# Substitutions in a nanobody against FdhD

The target is the bacterial sulfur carrier protein FdhD.

Target sequence: MTPKDSFLCDVLEYSAGAFAETSISAIAEIPLAIYLNGRKVIRLLCTGKDPEALAVGFLKSEGFLKDRNDLIEIEVEEKSRSLCVHISAHCPPFSEDAAGGSVILGSSGGAGFDKNPDPVSEINPHSDLKVSAEEILFLMRELDGRSELFRVTGGCHNAALCEPGRILIFCEDLGRHNAIDMICGKCFLEDIDTRDKLIVTTGRIGSEILVKALRIGVSVLASRSAATRLSIHLARKTGMTLIGYVRKNRLTVYNHAGRIKGIS

Starting nanobody (VHH), numbered sequentially along the chain: QVKLQESGGGLVQPGESLTLSCAVSVRISSLKQVGWYRQAPGKQREMVASISITDRLTYLDSVKGRFTVSRDNTKNTVKLQMNSLKPEDTAIYYCNAVRWSGGKDVDYWGQGTQVTVSS

This is the structural model for those sequences.
Amino acid sequence: MTPKDSFLCDVLEYSAGAFAETSISAIAEIPLAIYLNGRKVIRLLCTGKDPEALAVGFLKSEGFLKDRNDLIEIEVEEKSRSLCVHISAHCPPFSEDAAGGSVILGSSGGAGFDKNPDPVSEINPHSDLKVSAEEILFLMRELDGRSELFRVTGGCHNAALCEPGRILIFCEDLGRHNAIDMICGKCFLEDIDTRDKLIVTTGRIGSEILVKALRIGVSVLASRSAATRLSIHLARKTGMTLIGYVRKNRLTVYNHAGRIKGIS
Amino acid sequence: QVKLQESGGGLVQPGESLTLSCAVSVRISSLKQVGWYRQAPGKQREMVASISITDRLTYLDSVKGRFTVSRDNTKNTVKLQMNSLKPEDTAIYYCNAVRWSGGKDVDYWGQGTQVTVSS
């Protein structure tokens, strides 16, 4: 089957001083609505890949789900150009206003969901995981090498759950938050212990991505891109190891929290 | 309730190949694990191959390198490619799915399909 996460488009390419007609692949945008116990939580855009993992991961990483044992059922409703995921679970009630959906401008701009039921400040990573800079550089190269969708479209973000020497779970989507949530969902559904694992990703680390990583339960988060001031502050308060600007032969350590080899 | 229907069994000569297929009545992406078990006469049912929601693969040592399990989430099918078949592979092959439901892992089974490798 041809993947439905991208579509061919006729374009003009300028190269060597001339335009030529050609075709390129462009990434898909598919609306996905997530329902919890009959109430809409959010509507987001995704590639349509693994909608169950994305939806469960969103709910877990945003604090709506805590224990895998509370999950009752997942049902996907496919429509011609959109998806709905209906999740049934034992969880505290939530306000639809508190669940309402998109990034909010203002003082909490990148935070997303001020109405999350659990305060993230109570989550403290406690792992003896140690990782070298060279291992993080290696994992980022491996992440880049895995994405055919990025190679073809340039329009996606990637994330992986890793141990120091290898990638365990690879996820990609058009949105950086979605790639993280898909990892979360797969870990939640398969009951994977995340405490001795790290996440590498391609997108900017805002406070909302840091909060998601904390709720996933990893102790180390690394990105090809920058972290925001608020995410650095939160990492330092919680003890999350935070790394950015991971490139071919360099990286920036915003907070090592005792988990980076070679730092006293 | 998950329903599983196997197909593709039959009688073959040693060294030949077969592909088993299993139609699954629910989205495979909602299942913790899918795979294949087999039972030879007078023996206990044993796991042959499985693939998890994270694409972790597990194979019985005696089939490693010869058998390949795969899933197609779009078609809701699980396949077992069996190459270099041996008389010892003769068994009823069962499709298996594990669904997380109500805090427990629940196993579902197909009716089985016979694979016979002549000696």
């Amino acid at each position: 089957m041809t993947p439905k996460d991208s579509f061919l488009c006729d374009v003009l390419e300028y190269s060597a001083g001339a335009f030529a007609e050609t075709s390129i692949s462009a990434i898909a945008e598919i609306p996905l609505a997530i329902y919890l116990n009959g109430r809409k939580v959010i509507r987001l855009l995704c590639t349509g890949k693994d909608p169950e993992a994305l939806a469960v991961g969103f709910l877990k990483s945003e604090g709506f789900l805590k224990d895998r044992n509370d999950l009752i059922e997942i049902e996907v409703e496919e429509k011609s150009r959109s998806l709905c995921v209906h999740i049934s679970a034992h969880c505290p009630p939530f306000s639809e206003d508190a669940a309402g959906g998109s990034v909010i401008l203002g003082s909490s701009g990148g935070a997303g969901f001020d109405k999350n039921p659990d305060p993230v400040s109570e989550i403290n990573p406690h792992s003896d995981l140690k990782v070298s800079a060279e291992e993080i550089l290696f994992l980022m190269r491996e992440l880049d090498g895995r994405s055919e969708l990025f190679r073809v479209t340039g329009g996606c973000h990637n994330a992986a759950l890793c141990e120091p020497g290898r990638i365990l779970i690879f996820c990609e989507d058009l949105g950086r938050h979605n790639a993280i949530d898909m990892i979360c969902g797969k870990c939640f559904l398969e009951d994977i212990d995340t405490r001795d694992k790290l996440i590498v990703t391609t997108g900017r680390i805002g406070s909302e991505i840091l909060v998601k990583a904390l709720r996933i339960g990893v102790s180390v988060l690394a990105s090809r891109s920058a972290a925001t001031r608020l995410s650095i502050h939160l990492a330092r308060k919680t003890g999350m190891t935070l790394i950015g600007y991971v490139r071919k032969n360099r990286l920036t350590v915003y907070n090592h929290a005792g988990r980076i080899k070679g730092i006293s | 309730q998950v329903k599983l229907q196997e197909s593709g069994g039959g009688l073959v000569q040693p060294g030949e190949s077969l592909t088993l297929s299993c139609a699954v009545s629910v989205r495979i992406s909602s299942l913790k694990q899918v795979g294949w078990y087999r039972q030879a006469p007078g023996k206990q049912r044993e796991m042959v191959a499985s693939i998890s929601i994270t694409d972790r693969l597990t194979y019985l040592d005696s089939v490693k390198g010869r058998f390949t399990v795969s899933r197609d989430n779009t078609k809701n099918t699980v396949k077992l490619q069996m190459n270099s078949l041996k008389p010892e592979d003769t068994a009823i092959y069962y499709c298996n799915a594990v669904r997380w439901s109500g805090g427990k892992d629940v196993d579902y089974w197909g009716q089985g399909t016979q694979v016979t490798v002549s000696s």

Every structure and outcome described here comes from computation rather than measurement.

## Round 1: W100→L

With W100→L in the binder's CDR3, predicted binding is much stronger. The tryptophan rests against target R68 and L71; leucine keeps those contacts and also reaches target F188. Elsewhere, binder K32 and S52 settle against target E190, and binder R99 gains a hydrogen bond to the backbone of target I74. The smaller, branched side chain probably fits this largely hydrophobic patch better, letting its neighbors seat too. This design becomes the incumbent.

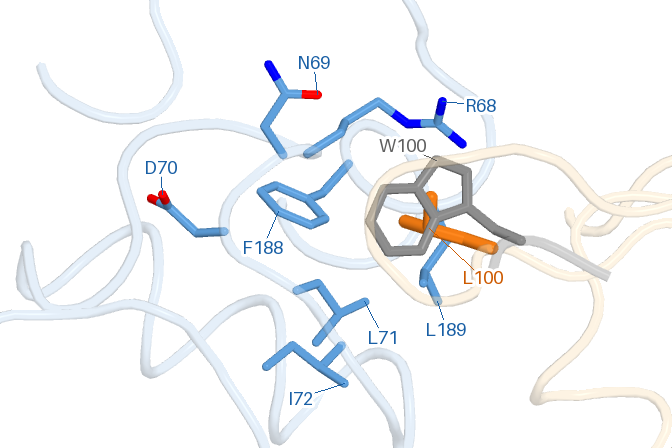
W100→L is shown near target R68, L71 and F188, with the old side chain gray, the new one orange and target residues blue. These views use one predicted model apiece and draw its polar contacts as dashes; the discussion ignores those that don't recur across predictions.

## Round 2: L100→Y

The substitution L100→Y makes the modelled interaction much weaker. Tyrosine hydrogen-bonds to target N69 and the backbone of target R68, but gives up the contact with F188. The bonds from binder R99 and G103 to the backbone of target I74 and L71 also disappear. New polar contacts apparently cannot compensate for a less well seated loop, and L100 stays.

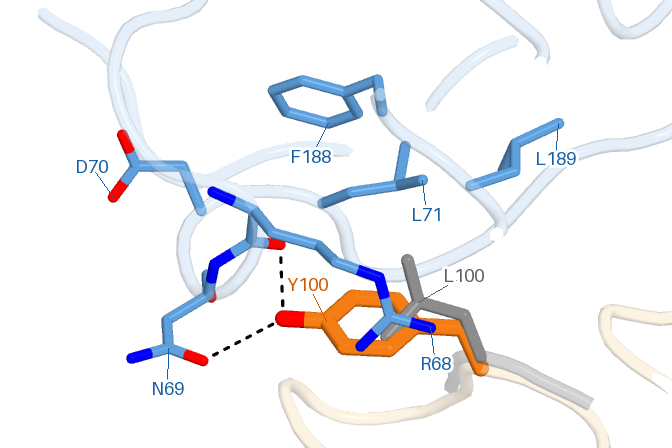
L100→Y appears beside target R68, N69, L71 and F188.

## Round 3: T54→R

In CDR2, T54→R is predicted to be strongly deleterious. Threonine nestles against target I169, K186 and E190, hydrogen-bonding to E190 through both its backbone and its side chain. The arginine variant cannot be placed reliably on the target, so its contacts are unknown. A long, positive side chain may be hard to accommodate beside K186. The incumbent keeps T54.

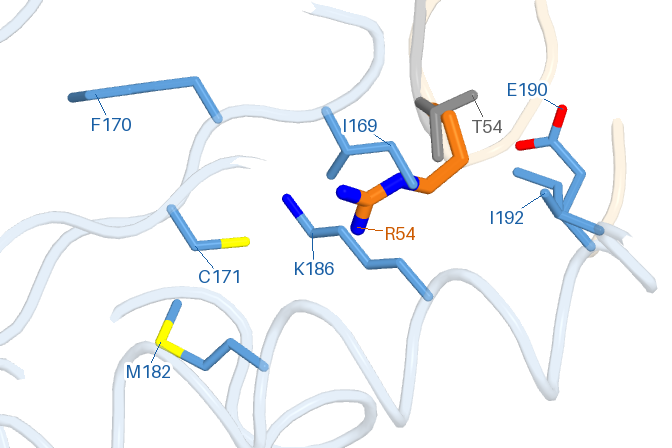
T54→R is overlaid on the incumbent's pose, near target I169, K186 and E190.

## Round 4: R27→F and D105→R

Together, R27→F in CDR1 and D105→R in CDR3 are expected to hurt greatly. In the incumbent, R27 forms salt bridges with target E52 and E78 and lies along P51 and V76, while binder D105 pairs with target R68. The variant has no dependable binding geometry. Both substitutions remove a complementary charge, and R105 might repel R68, but their effects cannot be separated. Neither is kept.

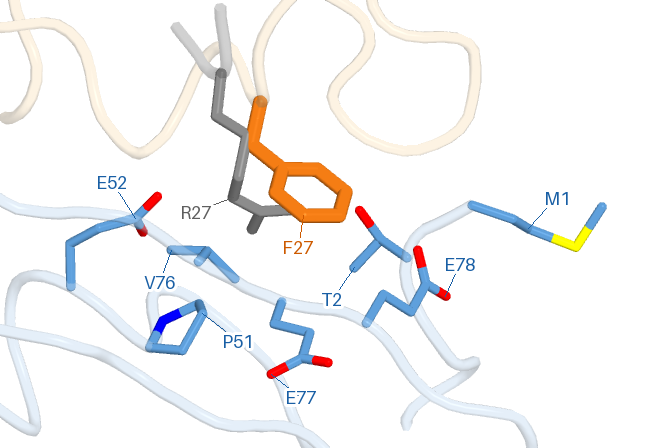
R27→F is shown with target P51, E52, V76 and E78.

## Round 5: S52→T

The modelled interaction gets stronger with S52→T in CDR2. Serine and threonine both touch target E190 and hydrogen-bond to it, so the contacts do not explain the gain. One possibility is that threonine's extra methyl group restricts the side chain and holds the hydroxyl in a useful orientation. T52 joins L100 in the incumbent.

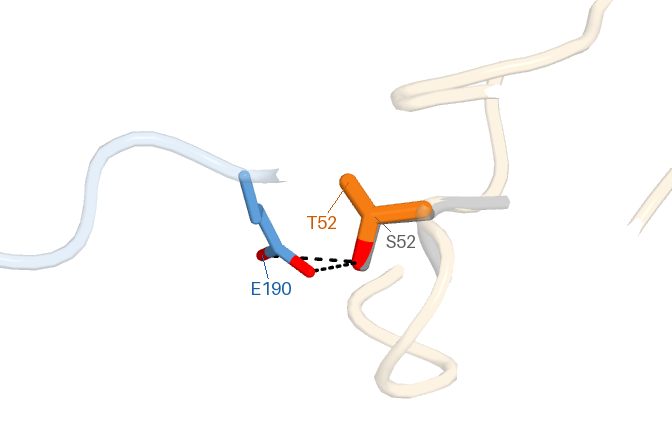
S52→T is drawn next to target E190.

## Round 6: D105→E

Predicted binding is much weaker after D105→E. Glutamate preserves the salt bridge with target R68, yet binder L100 loses touch with target F188, and binder R99 loses its bond to the backbone of target I74. The extra methylene may force CDR3 to shift to keep the charges paired. Conserving charge need not conserve geometry, and D105 stays.

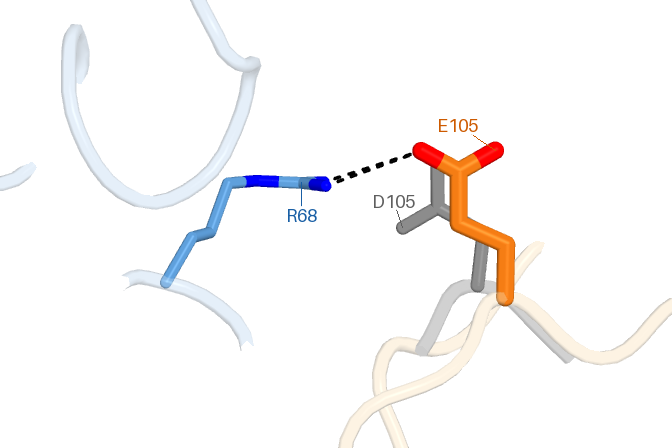
D105→E is shown facing target R68.

## Round 7: T58→D

The CDR2 substitution T58→D is predicted to be neutral. Neither side chain makes a lasting contact with the target, which probably explains why an added negative charge matters so little here. The incumbent retains T58.

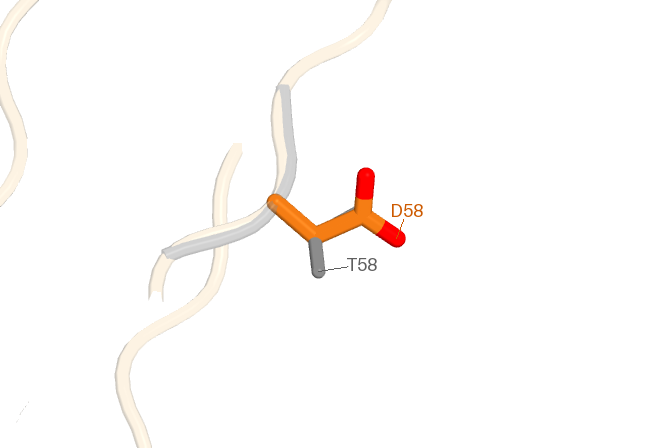
T58→D is shown with no target residue near enough to draw.

## Round 8: T54→S

With T54→S, predicted binding is essentially unchanged. Serine keeps the hydrogen bonds to target E190 and the contact with I169, although it no longer fits closely against K186 and E190. This suggests that a small residue with a hydroxyl suffices, and that the methyl group is dispensable. T54 remains in the incumbent.

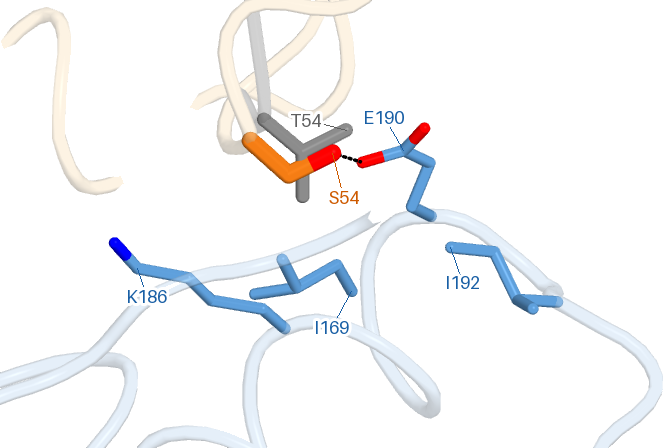
T54→S appears among target I169, K186, E190 and I192.

## Round 9: T54→S and L100→Y

Combining T54→S with L100→Y weakens the modelled interaction. Binder S54 again holds on to target E190, while Y100 bonds to the backbone of target R68 and N69 but misses F188. Binder R99 trades its bond to target I74 for a salt bridge with target E73. Since serine alone is neutral, tyrosine is the likelier cause, though it is unclear why the penalty is milder than in round 2. The incumbent stands.

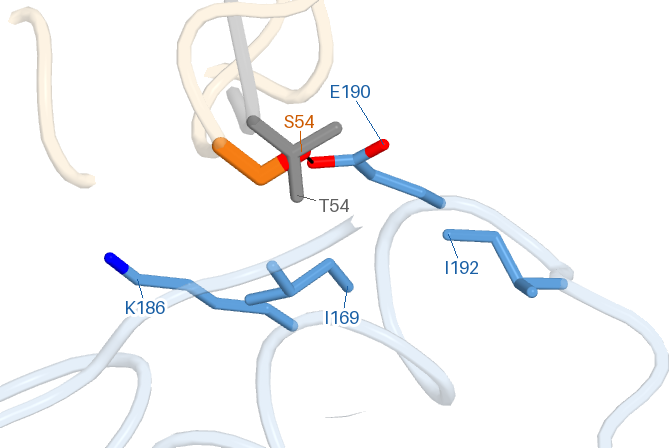
The T54→S half of the pair is shown with target I169, K186 and E190.

## Round 10: T52→N and T54→L

The pair T52→N and T54→L is predicted to be highly deleterious. Binder N52 only grazes target E190. L54 lies against target I169, K186, E190 and I192, but makes none of threonine's hydrogen bonds. Binder R56 also loses its salt bridge to E190, and binder R27 and S30 loosen against target E52.

CDR3 gains contacts with target I72, E73 and I74, evidently too little to compensate. Dismantling the polar network around E190 is a plausible cause, although the blame cannot be divided between the substitutions. Both threonines stay.

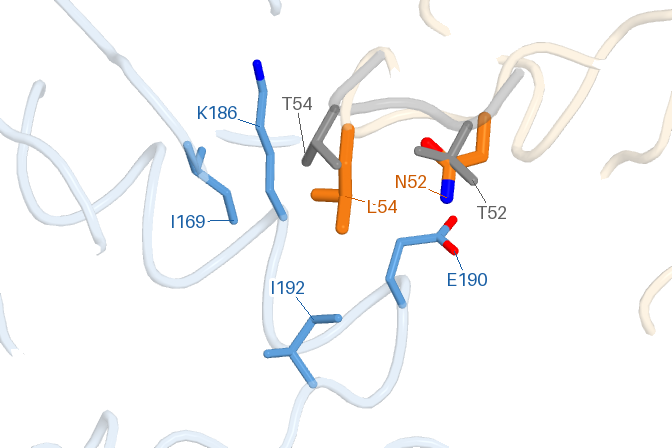
T52→N and T54→L are drawn with target I169, K186, E190 and I192.

## Round 11: R99→Q

In CDR3, R99→Q is expected neither to help nor to hurt. Arginine hydrogen-bonds to the backbone of target I74, whereas glutamine finds no consistent partner. That bond therefore seems to contribute little, and its loss in other rounds may be more a sign of loop movement than a cause of the outcome. R99 is retained.

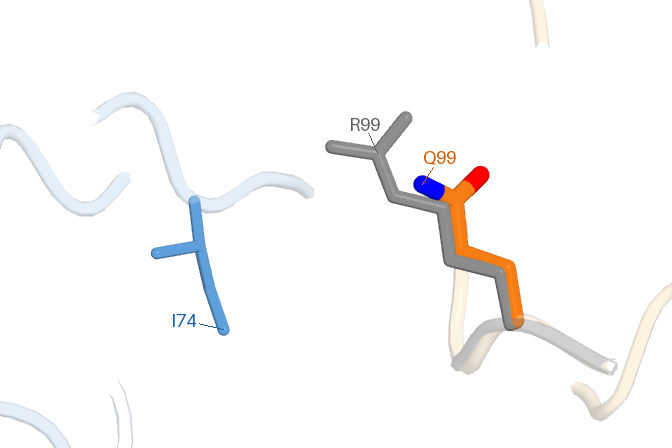
R99→Q is shown beside target I74.

## Round 12: D105→A

The modelled interaction gets much weaker with D105→A. Alanine cannot form the salt bridge to target R68 and makes no other stable contact. Binder L100 also comes away from target L71, and binder R99 from target I74. The aspartate probably helps position CDR3 as well as supplying a charge partner, and the incumbent keeps it.

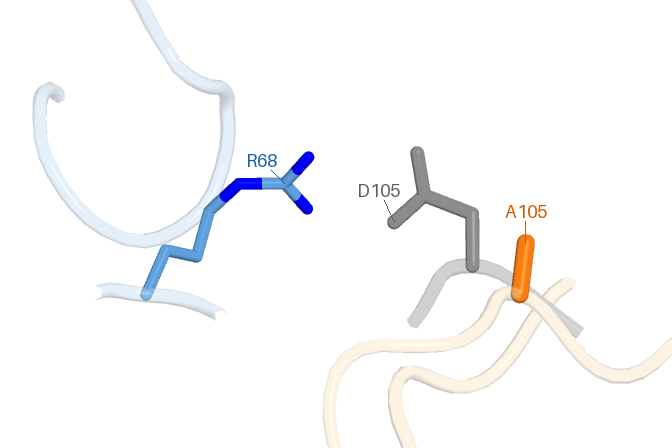
D105→A is drawn with target R68.

## Round 13: S30→T

In CDR1, S30→T is expected to hurt substantially. Both residues sit against target E52, and the contacts offer no explanation for so large an effect. Perhaps a branched side chain disturbs the local loop shape. The same exchange is favorable at binder position 52, a reminder that its value depends on the surroundings. S30 stays.

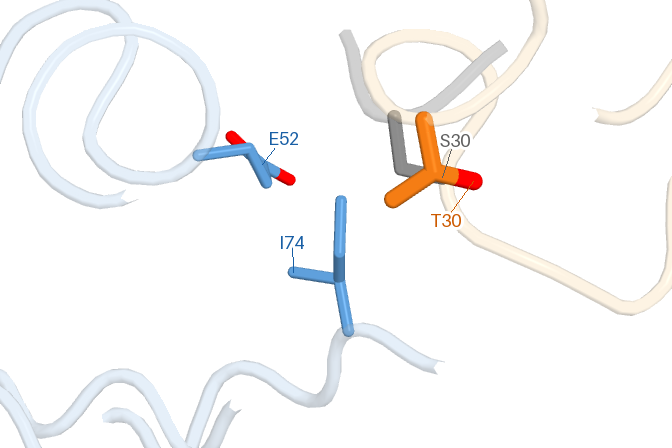
S30→T appears near target E52 and I74.

## Round 14: S29→T and I53→L

Making S29→T in CDR1 together with I53→L in CDR2 is predicted to be beneficial. T29 preserves serine's hydrogen bond to target E52. At binder position 53, isoleucine touches target L189 and E190, while leucine touches K186 and L189. Leucine may suit the nonpolar stem of that lysine, or threonine may steady CDR1, but neither substitution is tested alone. Both enter the incumbent.

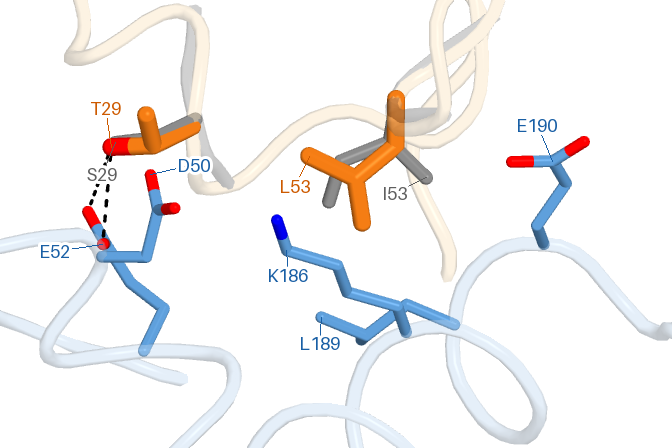
S29→T and I53→L are shown with target E52, K186, L189 and E190.

## Round 15: R99→K and L100→W

Predicted binding is far weaker with R99→K and L100→W. Lysine maintains the salt bridge that R99 now makes with target E73, but not the bond to the I74 backbone. Tryptophan touches target N69 and bonds to the backbone of R68 and L71, at the cost of the F188 contact. Rounds 1 and 11 point toward tryptophan as the main problem, though this pair does not isolate it. Neither substitution is carried forward.

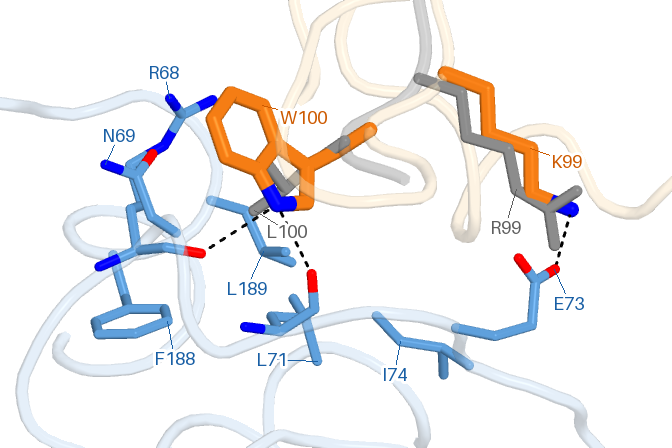
R99→K and L100→W are drawn near target R68, L71, E73, I74 and F188.

## Round 16: D105→Y

The substitution D105→Y is predicted to be deleterious. In place of the salt bridge, tyrosine leans on target R68 and hydrogen-bonds to it and to the backbone of target L189. Binder L100 gains contacts with target I72 and I74, the backbone of binder N73 bonds to target T2, and binder K32 is no longer near the like charge of R68.

Against these gains, binder R27 fits less closely on target E52, and binder R99 loses its bond to I74. The new contacts may partly replace the salt bridge, which would fit a milder penalty than alanine's. D105 stays.

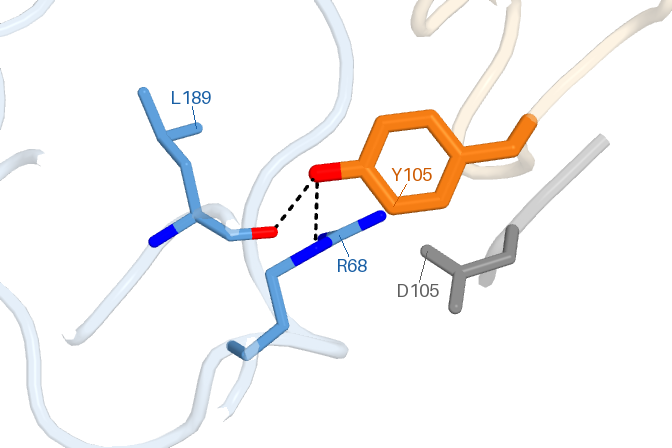
D105→Y is shown with target R68 and L189.

## Round 17: T52→H

With T52→H, the modelled interaction becomes much weaker. Histidine still touches target E190 but no longer hydrogen-bonds to it. Binder T54 loses contact with target K186, and in CDR3, R99 and L100 lose their holds on target I74 and F188. The ring is probably too bulky here and may displace the binder more widely. T52 is kept.

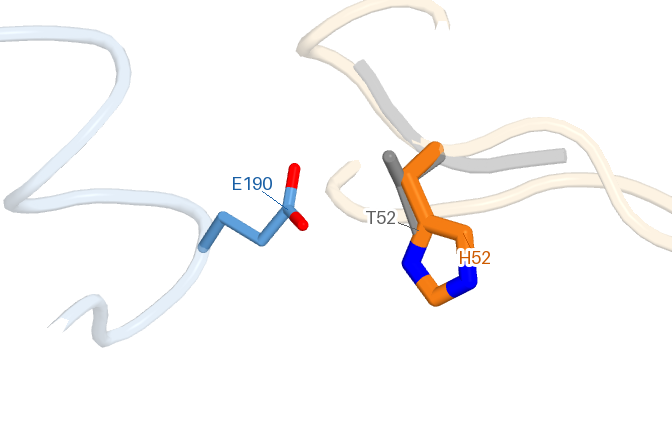
T52→H appears beside target E190.

## The final design: S29→T, S52→T, I53→L and W100→L

The best design is the incumbent from round 14. Its predicted binding is much stronger than that of the starting nanobody, and its interface is modelled with confidence.

Final sequence: QVKLQESGGGLVQPGESLTLSCAVSVRITSLKQVGWYRQAPGKQREMVASITLTDRLTYLDSVKGRFTVSRDNTKNTVKLQMNSLKPEDTAIYYCNAVRLSGGKDVDYWGQGTQVTVSS

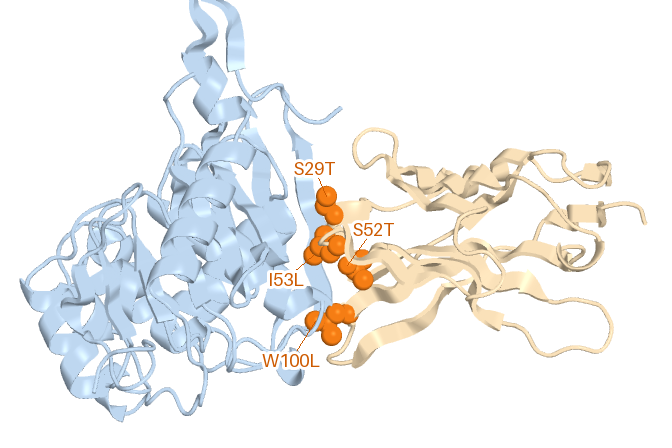
The whole final complex shows the target in pale blue and the binder in pale orange, with side chains that differ from the start as orange spheres.

## What FdhD wants from a binder

In CDR3, the predictions favor leucine at position 100, against target R68, L71 and F188, and aspartate at 105, paired with R68. Binder G102 and G103 add backbone hydrogen bonds to target I72 and L71, and binder S101 bonds to target E73, though these positions are untested.

In CDR2, they favor small hydroxyl-bearing residues around target E190: threonine at binder position 52 and threonine or serine at 54, alongside the salt bridge from binder R56. In CDR1, the favored arrangement has R27 bridging target E52 and E78, with serine at 30. Binder T29 and L53 are supported only as a pair, while positions 58 and 99 tolerate aspartate and glutamine, respectively.

The predictions argue against tryptophan or tyrosine at binder position 100, bulky residues at 52 or 54, threonine at 30, and every replacement tried for D105, even glutamate. Across these sites, they favor side chains of the appropriate size and reach over those that merely add contacts.